A minibinder for a DUF1508 domain-containing protein

A surface made of both helices and strands asks for several kinds of recognition at once. Backbone groups need hydrogen-bond partners, nonpolar side chains need cover, and charged groups need water or a countercharge. Such a site occurs on the target here, a DUF1508 domain-containing protein from Oribacterium sp. KHPX15. All structures and outcomes below are computed, and none has been measured experimentally.

The target sequence, which may be one domain of the protein, is: MGYKYFIKKGGKGYYFGLFPNNNNNQPLAISGDYTTYKEAEEAIVDLKSLMKSSTELFHISKEDTGYFLKLIENDKGIVFHRDIAFPHRYEALHCIERVYKNFDAPLKIK

The starting binder is: SERERYAREIARLERELLRVFVKLGGSTSENDAAATEADRERRRQIARRNAGQRDYYIDRMVSIHARIKELRALLNA

Structure prediction before any mutation:
């Protein structure tokens, strides 16, 4: 199964996620919010550049509700995270693995 | 028991999965207090040391995960 970036408009502006090609509702991770669609597009390019050059990018935290993953603070200012807890650490690690395997996906408008 | 052996091997593989993530410079904490700049620099150094083996470590994560899934299926059989 392939992946794509897809930019959605929500209540706080635009955000992107890394989605399976056949699904716009089950992203591996999503961004923070951007004022414009173009800013979200540029952030995708920046995220790809970060992921091509570095592997120290992810942090897994344990909270009462489970395990969260996020991109660490970076010089591009990119937020990229899973906003839903995983019950188990290995699930967060598997999600991170899939991001590493698929981060160079194309941006699609649908 | 055989179920106990499967459970022990799953636990071992989960620790190994975490060790590979750390080789990539990844971080984890039980309670996420903001990481210090020194800790981030240490992780960058770890990632740089292992950068030549990026694809190897990612493929190790894939293999370990596949084995965990296999064992979980056996445990629940």
């Amino acid at each position: 199964m392939g992946y794509k970036y897809f930019i959605k408009k929500g209540g706080k502006g635009y955000y992107f996620g890394l989605f399976p090609n056949n699904n716009n509702n089950q992203p591996l991770a999503i961004s923070g919010d951007y004022t414009t669609y173009k800013e979200a597009e540029e952030a995708i390019v920046d995220l790809k550049s970060l992921m091509k050059s570095s592997t120290e990018l992810f942090h897994i935290s344990k909270e009462d509700t489970g395990y969260f993953l996020k991109l660490i603070e970076n010089d591009k200012g990119i937020v990229f995270h899973r906003d839903i807890a995983f019950p188990h650490r290995y699930e967060a690690l598997h999600c991170i693995e899939r991001v590493y395997k698929n981060f160079d996906a194309p941006l699609k408008i649908k | 028991s055989e179920r106990e052996r499967y459970a022990r091997e799953i636990a071992r593989l989960e620790r190994e999965l975490l060790r590979v993530f750390v080789k990539l410079g990844g971080s984890t904490s039980e309670n996420d207090a903001a990481a210090t700049e020194a800790d981030r620099e240490r992780r960058r150094q770890i990632a740089r040391r292992n950068a030549g083996q990026r694809d190897y470590y990612i493929d190790r994560m894939v293999s370990i995960h596949a084995r965990i899934k296999e064992l979980r299926a056996l445990l629940n059989a």

In the starting model, the binder's Ser27 and Ser29 form part of a short strand that pairs with the target backbone at Phe58, Ile60 and Lys62. From the binder's first helix, Leu17 rests on target Tyr90 and Leu93, while Phe21 lies among target Phe58, Ile60, Leu93 and Ile96. The binder's third helix follows the target from Tyr90 to Lys101. Each variant is made from the best design so far, called the parent, and compared with it.

The first variant changes leucine 17 to proline and aspartate 59 to proline, and is predicted to be very harmful. The parent's Leu17 covers target Tyr90 and Leu93, and its Asp59 forms a salt bridge with target Lys101. The variant cannot be placed reliably on the target. Both positions are helical, and proline lacks the amide hydrogen a helix needs, so damage to the fold is a plausible cause.

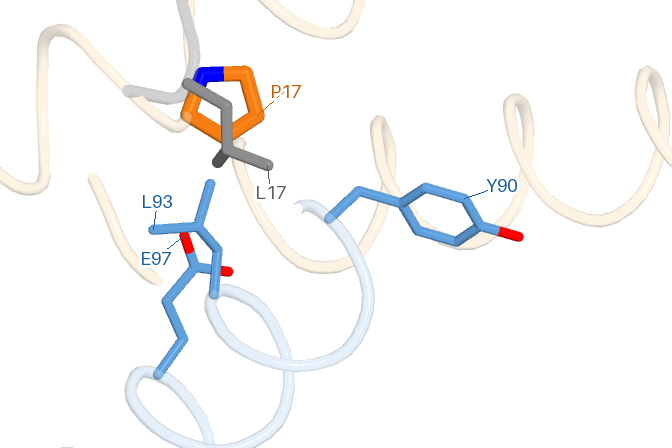
Leucine 17 to proline is shown with the old side chain gray, the new one orange, and target Tyr90, Leu93 and Glu97 blue. Here and below, any dashes link polar atoms that lie close in one sampled model; the text counts only contacts that most of the models share.

Changing phenylalanine 21 to tyrosine, asparagine 31 to tyrosine and arginine 54 to glutamine is computed to be strongly unfavorable. In the parent, Phe21 occupies the nonpolar cluster, Asn31 grazes target Lys62, and Arg54 hydrogen-bonds to the backbone of target Met51 and Ser54. No dependable arrangement emerges for the variant. Burying a hydroxyl could be costly, as could shortening the arginine, but these effects cannot be separated.

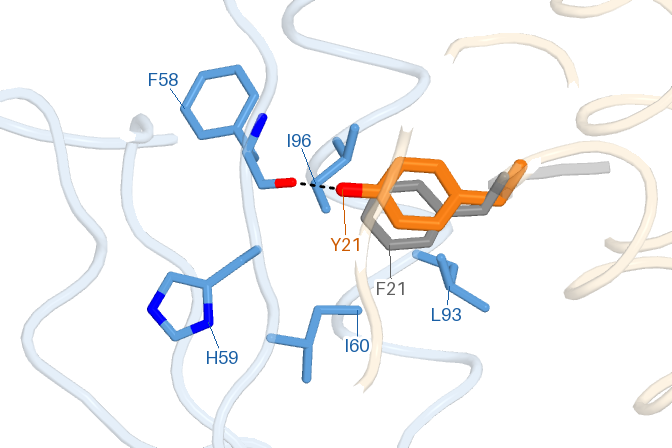
Phenylalanine 21 to tyrosine is shown among target Phe58, Ile60, Leu93 and Ile96.

A variant with leucine 17 to lysine and glycine 26 to serine comes out far behind in the prediction. Its position on the target is uncertain. Lysine would bring a charge to where leucine meets target Tyr90 and Leu93. The binder's Gly26 makes little contact, but its loop may need a backbone shape that glycine adopts more easily than serine.

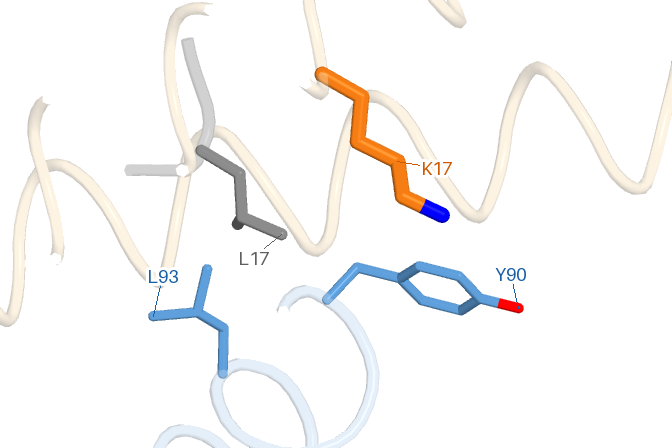
Leucine 17 to lysine is shown beside target Tyr90 and Leu93, with the variant laid onto the parent's pose.

The edits threonine 28 to valine and serine 29 to threonine are predicted to be helpful. Where the binder's Thr28 only brushes the target, Val28 packs against target Ile60 and Arg89. Its neighbor Thr29 keeps the backbone pairing with target Ile60 and Lys62, and adds packing and a hydrogen bond to target His59. Binder Asn31 also gains a hydrogen bond to target Ser61. Both edited positions now branch at the beta carbon, which suits a strand and may support the closer fit. This variant becomes the parent.

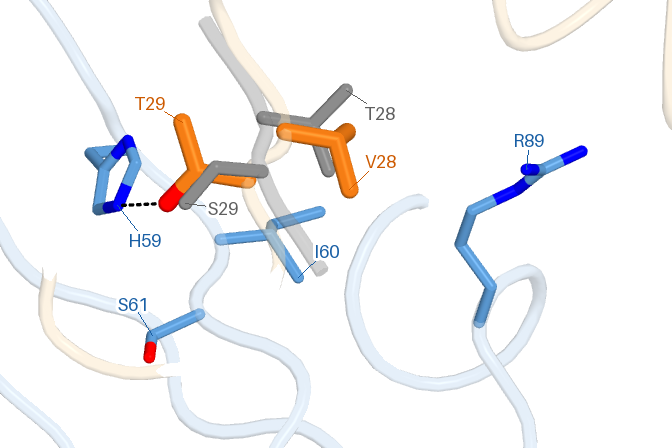
Threonine 28 to valine and serine 29 to threonine are shown with target His59, Ile60, Ser61 and Arg89.

Combining leucine 24 to glutamine with arginine 54 to leucine is computed to be highly unfavorable. In the current parent, Leu24 lies against target Tyr100. Binder Arg54 touches the same ring, hydrogen-bonds to target Met51 and Ser54, and pairs with target Glu56. The variant yields no trustworthy complex. Leucine cannot supply those polar bonds, and glutamine is probably a poorer cover for the ring.

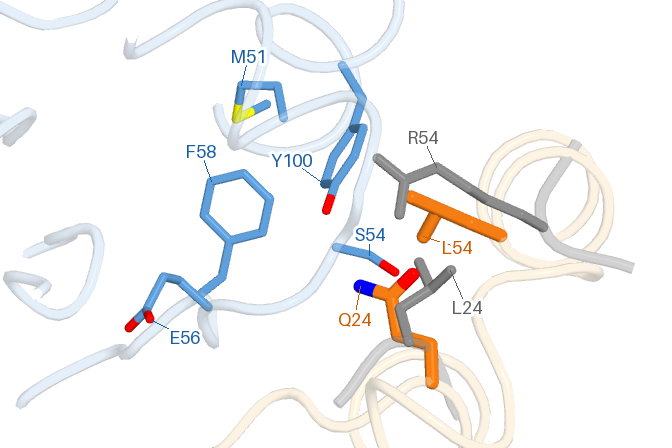
Leucine 24 to glutamine and arginine 54 to leucine are shown with target Met51, Ser54, Glu56 and Tyr100.

With glutamate 14 to histidine, threonine 29 to alanine and arginine 44 to asparagine, the design falls far behind in the prediction. Binder His14 still meets target Tyr90. Ala29 preserves the binder's backbone pairing but gives up target His59, and Asn44 loses a salt bridge to target Glu73. The first helix also sheds some packing on target Arg89 and Tyr90. Strand pairing alone apparently cannot make up for these side-chain losses.

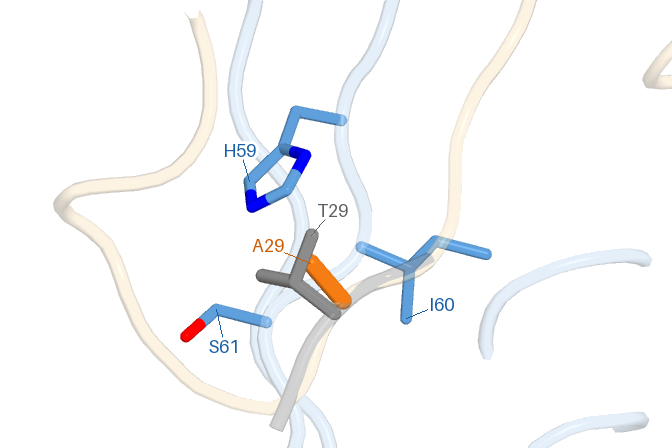
Threonine 29 to alanine is shown beside target His59, Ile60 and Ser61.

Phenylalanine 21 to isoleucine, together with arginine 72 to phenylalanine, is predicted to be very harmful. Binder Ile21 reaches target Ile96 and Tyr100 but leaves Phe58, Ile60 and Leu93. Binder Phe72 rests on target His88 and Tyr90, without arginine's hydrogen bond to the latter. The whole binder shifts and its strand pairing changes, which suggests that the ring at position 21 helps set the alignment, though neither edit is tested alone.

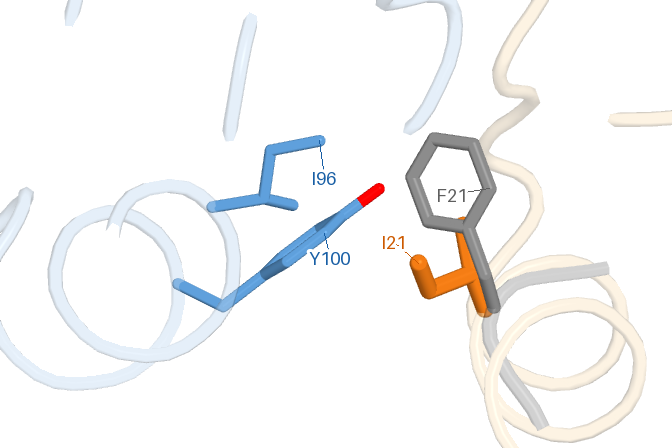
Phenylalanine 21 to isoleucine is shown near target Ile96 and Tyr100, with the old binder laid onto the new pose.

Changing asparagine 31 to arginine and valine 62 to methionine is predicted to be harmless, with no clear gain. Binder Arg31 keeps the backbone bond to target Lys62 and trades a hydrogen bond with target Ser61 for a salt bridge with target Asp64. Binder Met62 touches target Glu97 and Lys101, just as valine does. A new salt bridge may be worth little where water competes for both charges. The parent is retained.

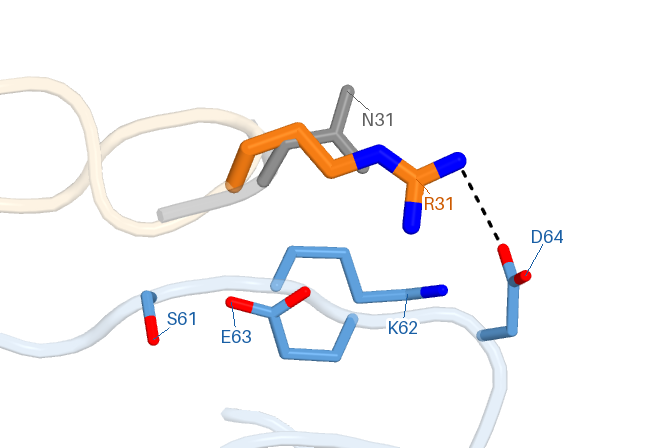
Asparagine 31 to arginine is shown with target Ser61, Lys62, Glu63 and Asp64.

The pair glycine 26 to serine and aspartate 32 to phenylalanine is computed to be strongly unfavorable. The parent's Asp32 sits near the like charge of target Glu63 but forms a salt bridge with target Lys70. Phenylalanine would remove both the repulsion and the attraction, and the variant finds no well-defined placement. The missing charge or the loss of the loop glycine could be responsible.

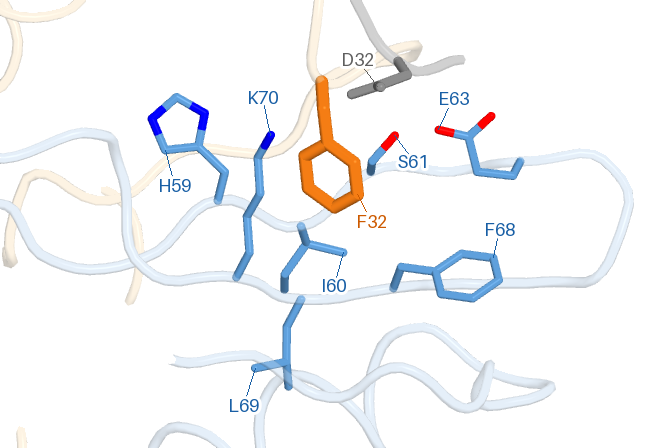
Aspartate 32 to phenylalanine is shown among target residues including Ser61, Glu63 and Lys70.

A variant carrying alanine 7 to arginine, arginine 15 to glutamate and valine 62 to alanine comes out ahead in the prediction. Binder position 7 has no lasting target contact before or after. Position 15, previously unengaged, now forms a salt bridge with target Arg89, and binder Glu14 gains a backbone hydrogen bond to that residue. Binder Ala62 keeps target Glu97 but no longer reaches Lys101. The charge reversal is an attractive explanation, although it is not isolated. All three edits pass into the new parent.

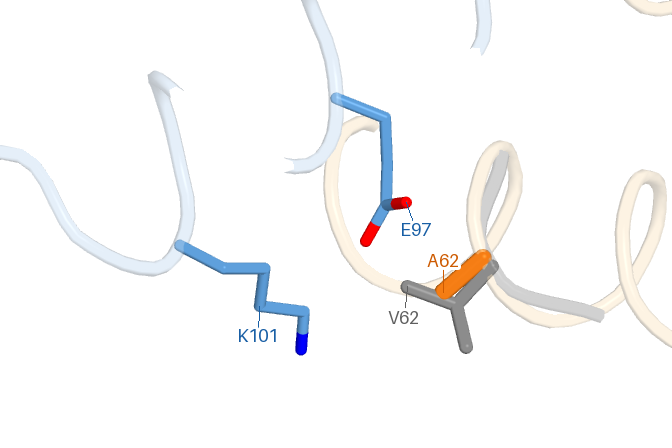
Valine 62 to alanine is shown beside target Glu97 and Lys101.

Changing glutamate 14 to isoleucine and glutamate 15 to glutamine is predicted to be harmful. Binder Ile14 still lies on target Tyr90, but the hydrogen bond to target Arg89 is gone, and Gln15 only skims that arginine. Binder Leu17 and Met61 lose some packing too. The result is consistent with a preference for negative charge on this part of the first helix.

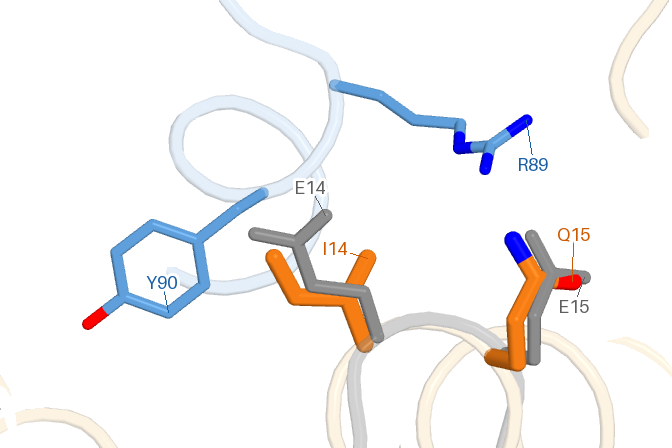
Glutamate 14 to isoleucine and glutamate 15 to glutamine are shown with target Arg89 and Tyr90.

Together, glycine 25 to leucine, aspartate 32 to valine and methionine 61 to tyrosine come out far behind in the prediction. In the parent, Gly25 lies at the edge of target Leu57 and Phe58, Asp32 pairs with target Lys70, and Met61 fits against target Leu93 and Glu97. The modelled complex is too uncertain to supply new contacts. The charge at position 32 is again removed, and added bulk at either other position might crowd the interface.

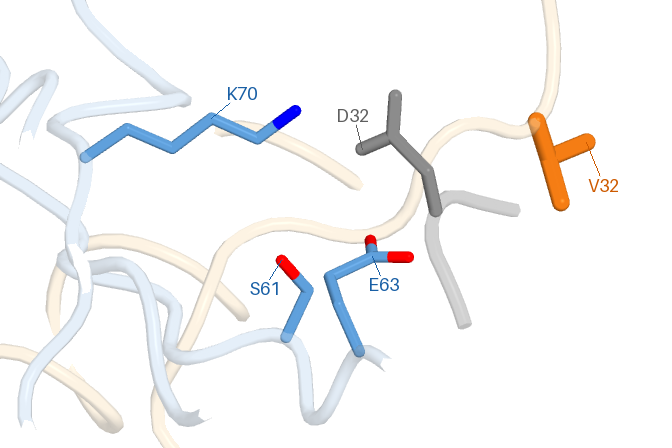
Aspartate 32 to valine is shown near target Ser61, Glu63 and Lys70, with the variant laid onto the parent's pose.

The combination of glutamate 14 to aspartate and arginine 72 to leucine is computed to be favorable. The binder's shorter Asp14 stays against target Tyr90 and forms a salt bridge with target Arg89 in place of the backbone hydrogen bond. Leu72 gives up the binder's hydrogen bond to target Tyr90 but keeps the packing, and binder Ile10 and Ile68 join it around the ring. These gains appear to outweigh lost packing at target Ile72 and Glu97. Both edits are carried forward.

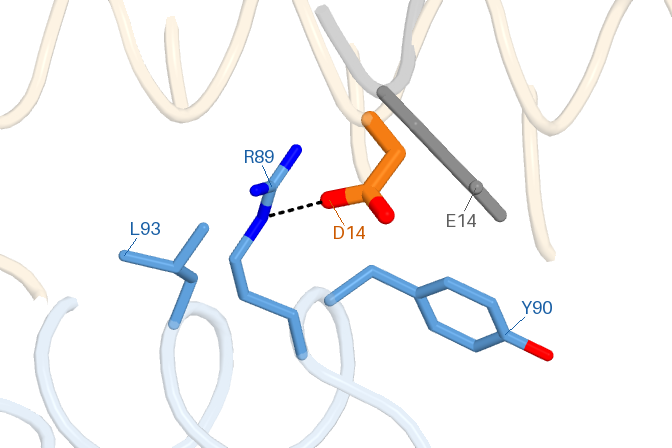
Glutamate 14 to aspartate is shown with target Arg89, Tyr90 and Leu93.

With leucine 18 to tryptophan and threonine 29 to asparagine, the variant comes out behind in the prediction. Binder Trp18 still rests on target Arg89, and Asn29 retains both the strand pairing and the contacts with target His59, so the edited residues' contacts do not explain the result. Elsewhere, binder Asn31, Asp32 and Arg40 lose bonds to target Lys62, Ser61 and Glu73, while the third helix gains some contact. Asparagine's weaker preference for strands may contribute.

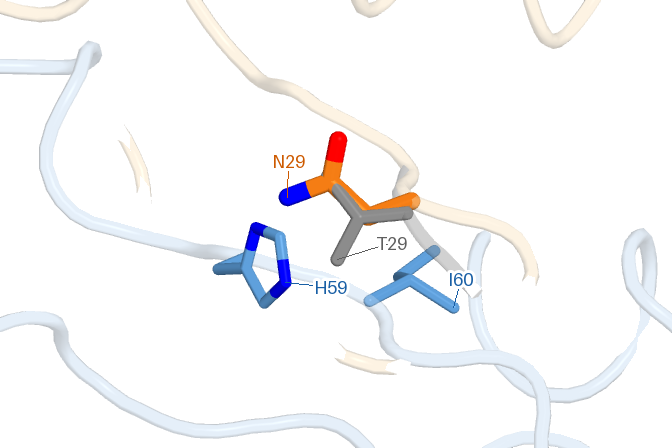
Threonine 29 to asparagine is shown beside target His59 and Ile60.

Changing glycine 26 to leucine, arginine 54 to asparagine and isoleucine 68 to phenylalanine is predicted to be very harmful. No convincing bound arrangement results. Asparagine is probably too short to reproduce arginine's bonds to target Met51 and Ser54, and it has no charge for target Glu56. The variant also replaces the loop glycine and enlarges a side chain that touches target Tyr90, so the cause remains open.

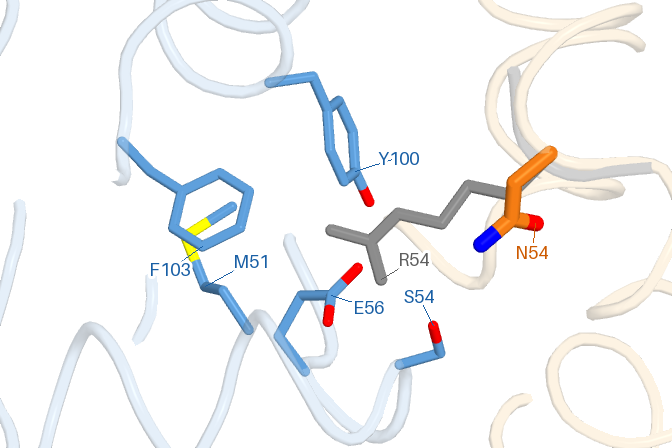
Arginine 54 to asparagine is shown near target Met51, Ser54, Glu56 and Tyr100, with the variant laid onto the parent's pose.

A variant with glutamate 15 to aspartate, leucine 24 to isoleucine and arginine 40 to methionine comes out about level in the prediction. Binder Asp15 preserves the salt bridge to target Arg89, and Ile24 still covers target Tyr100. In the binder's second helix, Met40 stays on target Leu57 but loses polar bonds to target Ile72 and Glu73. The conservative edits seem tolerated, and those bonds may be dispensable or offset by new ones, such as binder Arg44 to target Asn74. The parent stays.

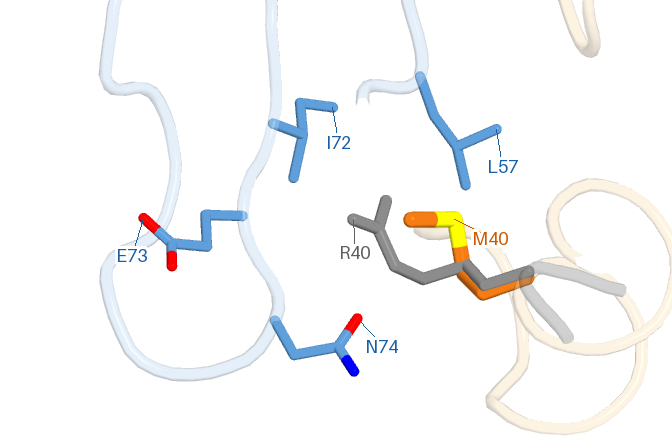
Arginine 40 to methionine is shown with target Leu57, Ile72, Glu73 and Asn74.

The best design overall carries Arg7, Asp14, Glu15, Val28, Thr29, Ala62 and Leu72. It comes out far ahead of the start in the prediction, and its interface is modelled with confidence.

Its sequence is: SERERYRREIARLDEELLRVFVKLGGSVTENDAAATEADRERRRQIARRNAGQRDYYIDRMASIHARIKELLALLNA

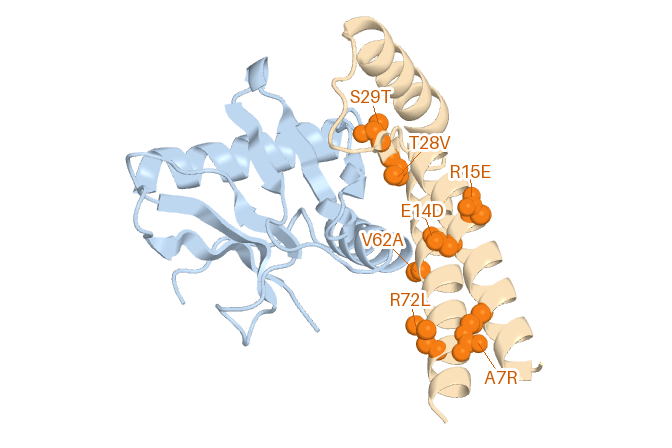
The whole final complex is shown with the target pale blue, the binder pale orange, and side chains that differ from the start as orange spheres.

The predictions favor a binder whose strand pairs with target Phe58, Ile60 and Lys62, with valine at position 28 against Ile60 and threonine at 29 against His59. Beside that strand, they favor phenylalanine at 21 in the nonpolar cluster, leucine at 17, an aliphatic side chain at 24 for target Tyr100, and aliphatic groups at 10, 68 and 72 around target Tyr90. The preferred charges are complementary: acids at binder positions 14 and 15 for target Arg89, aspartate at 32 for target Lys70, and arginine at 54 for target Met51, Ser54 and Glu56.

The predictions disfavor designs that put proline in the helices, add polar groups to the nonpolar contacts, replace the loop glycines, or remove the charges at 14, 15, 32 and 54. Because every variant combines edits, each single-position preference remains an inference.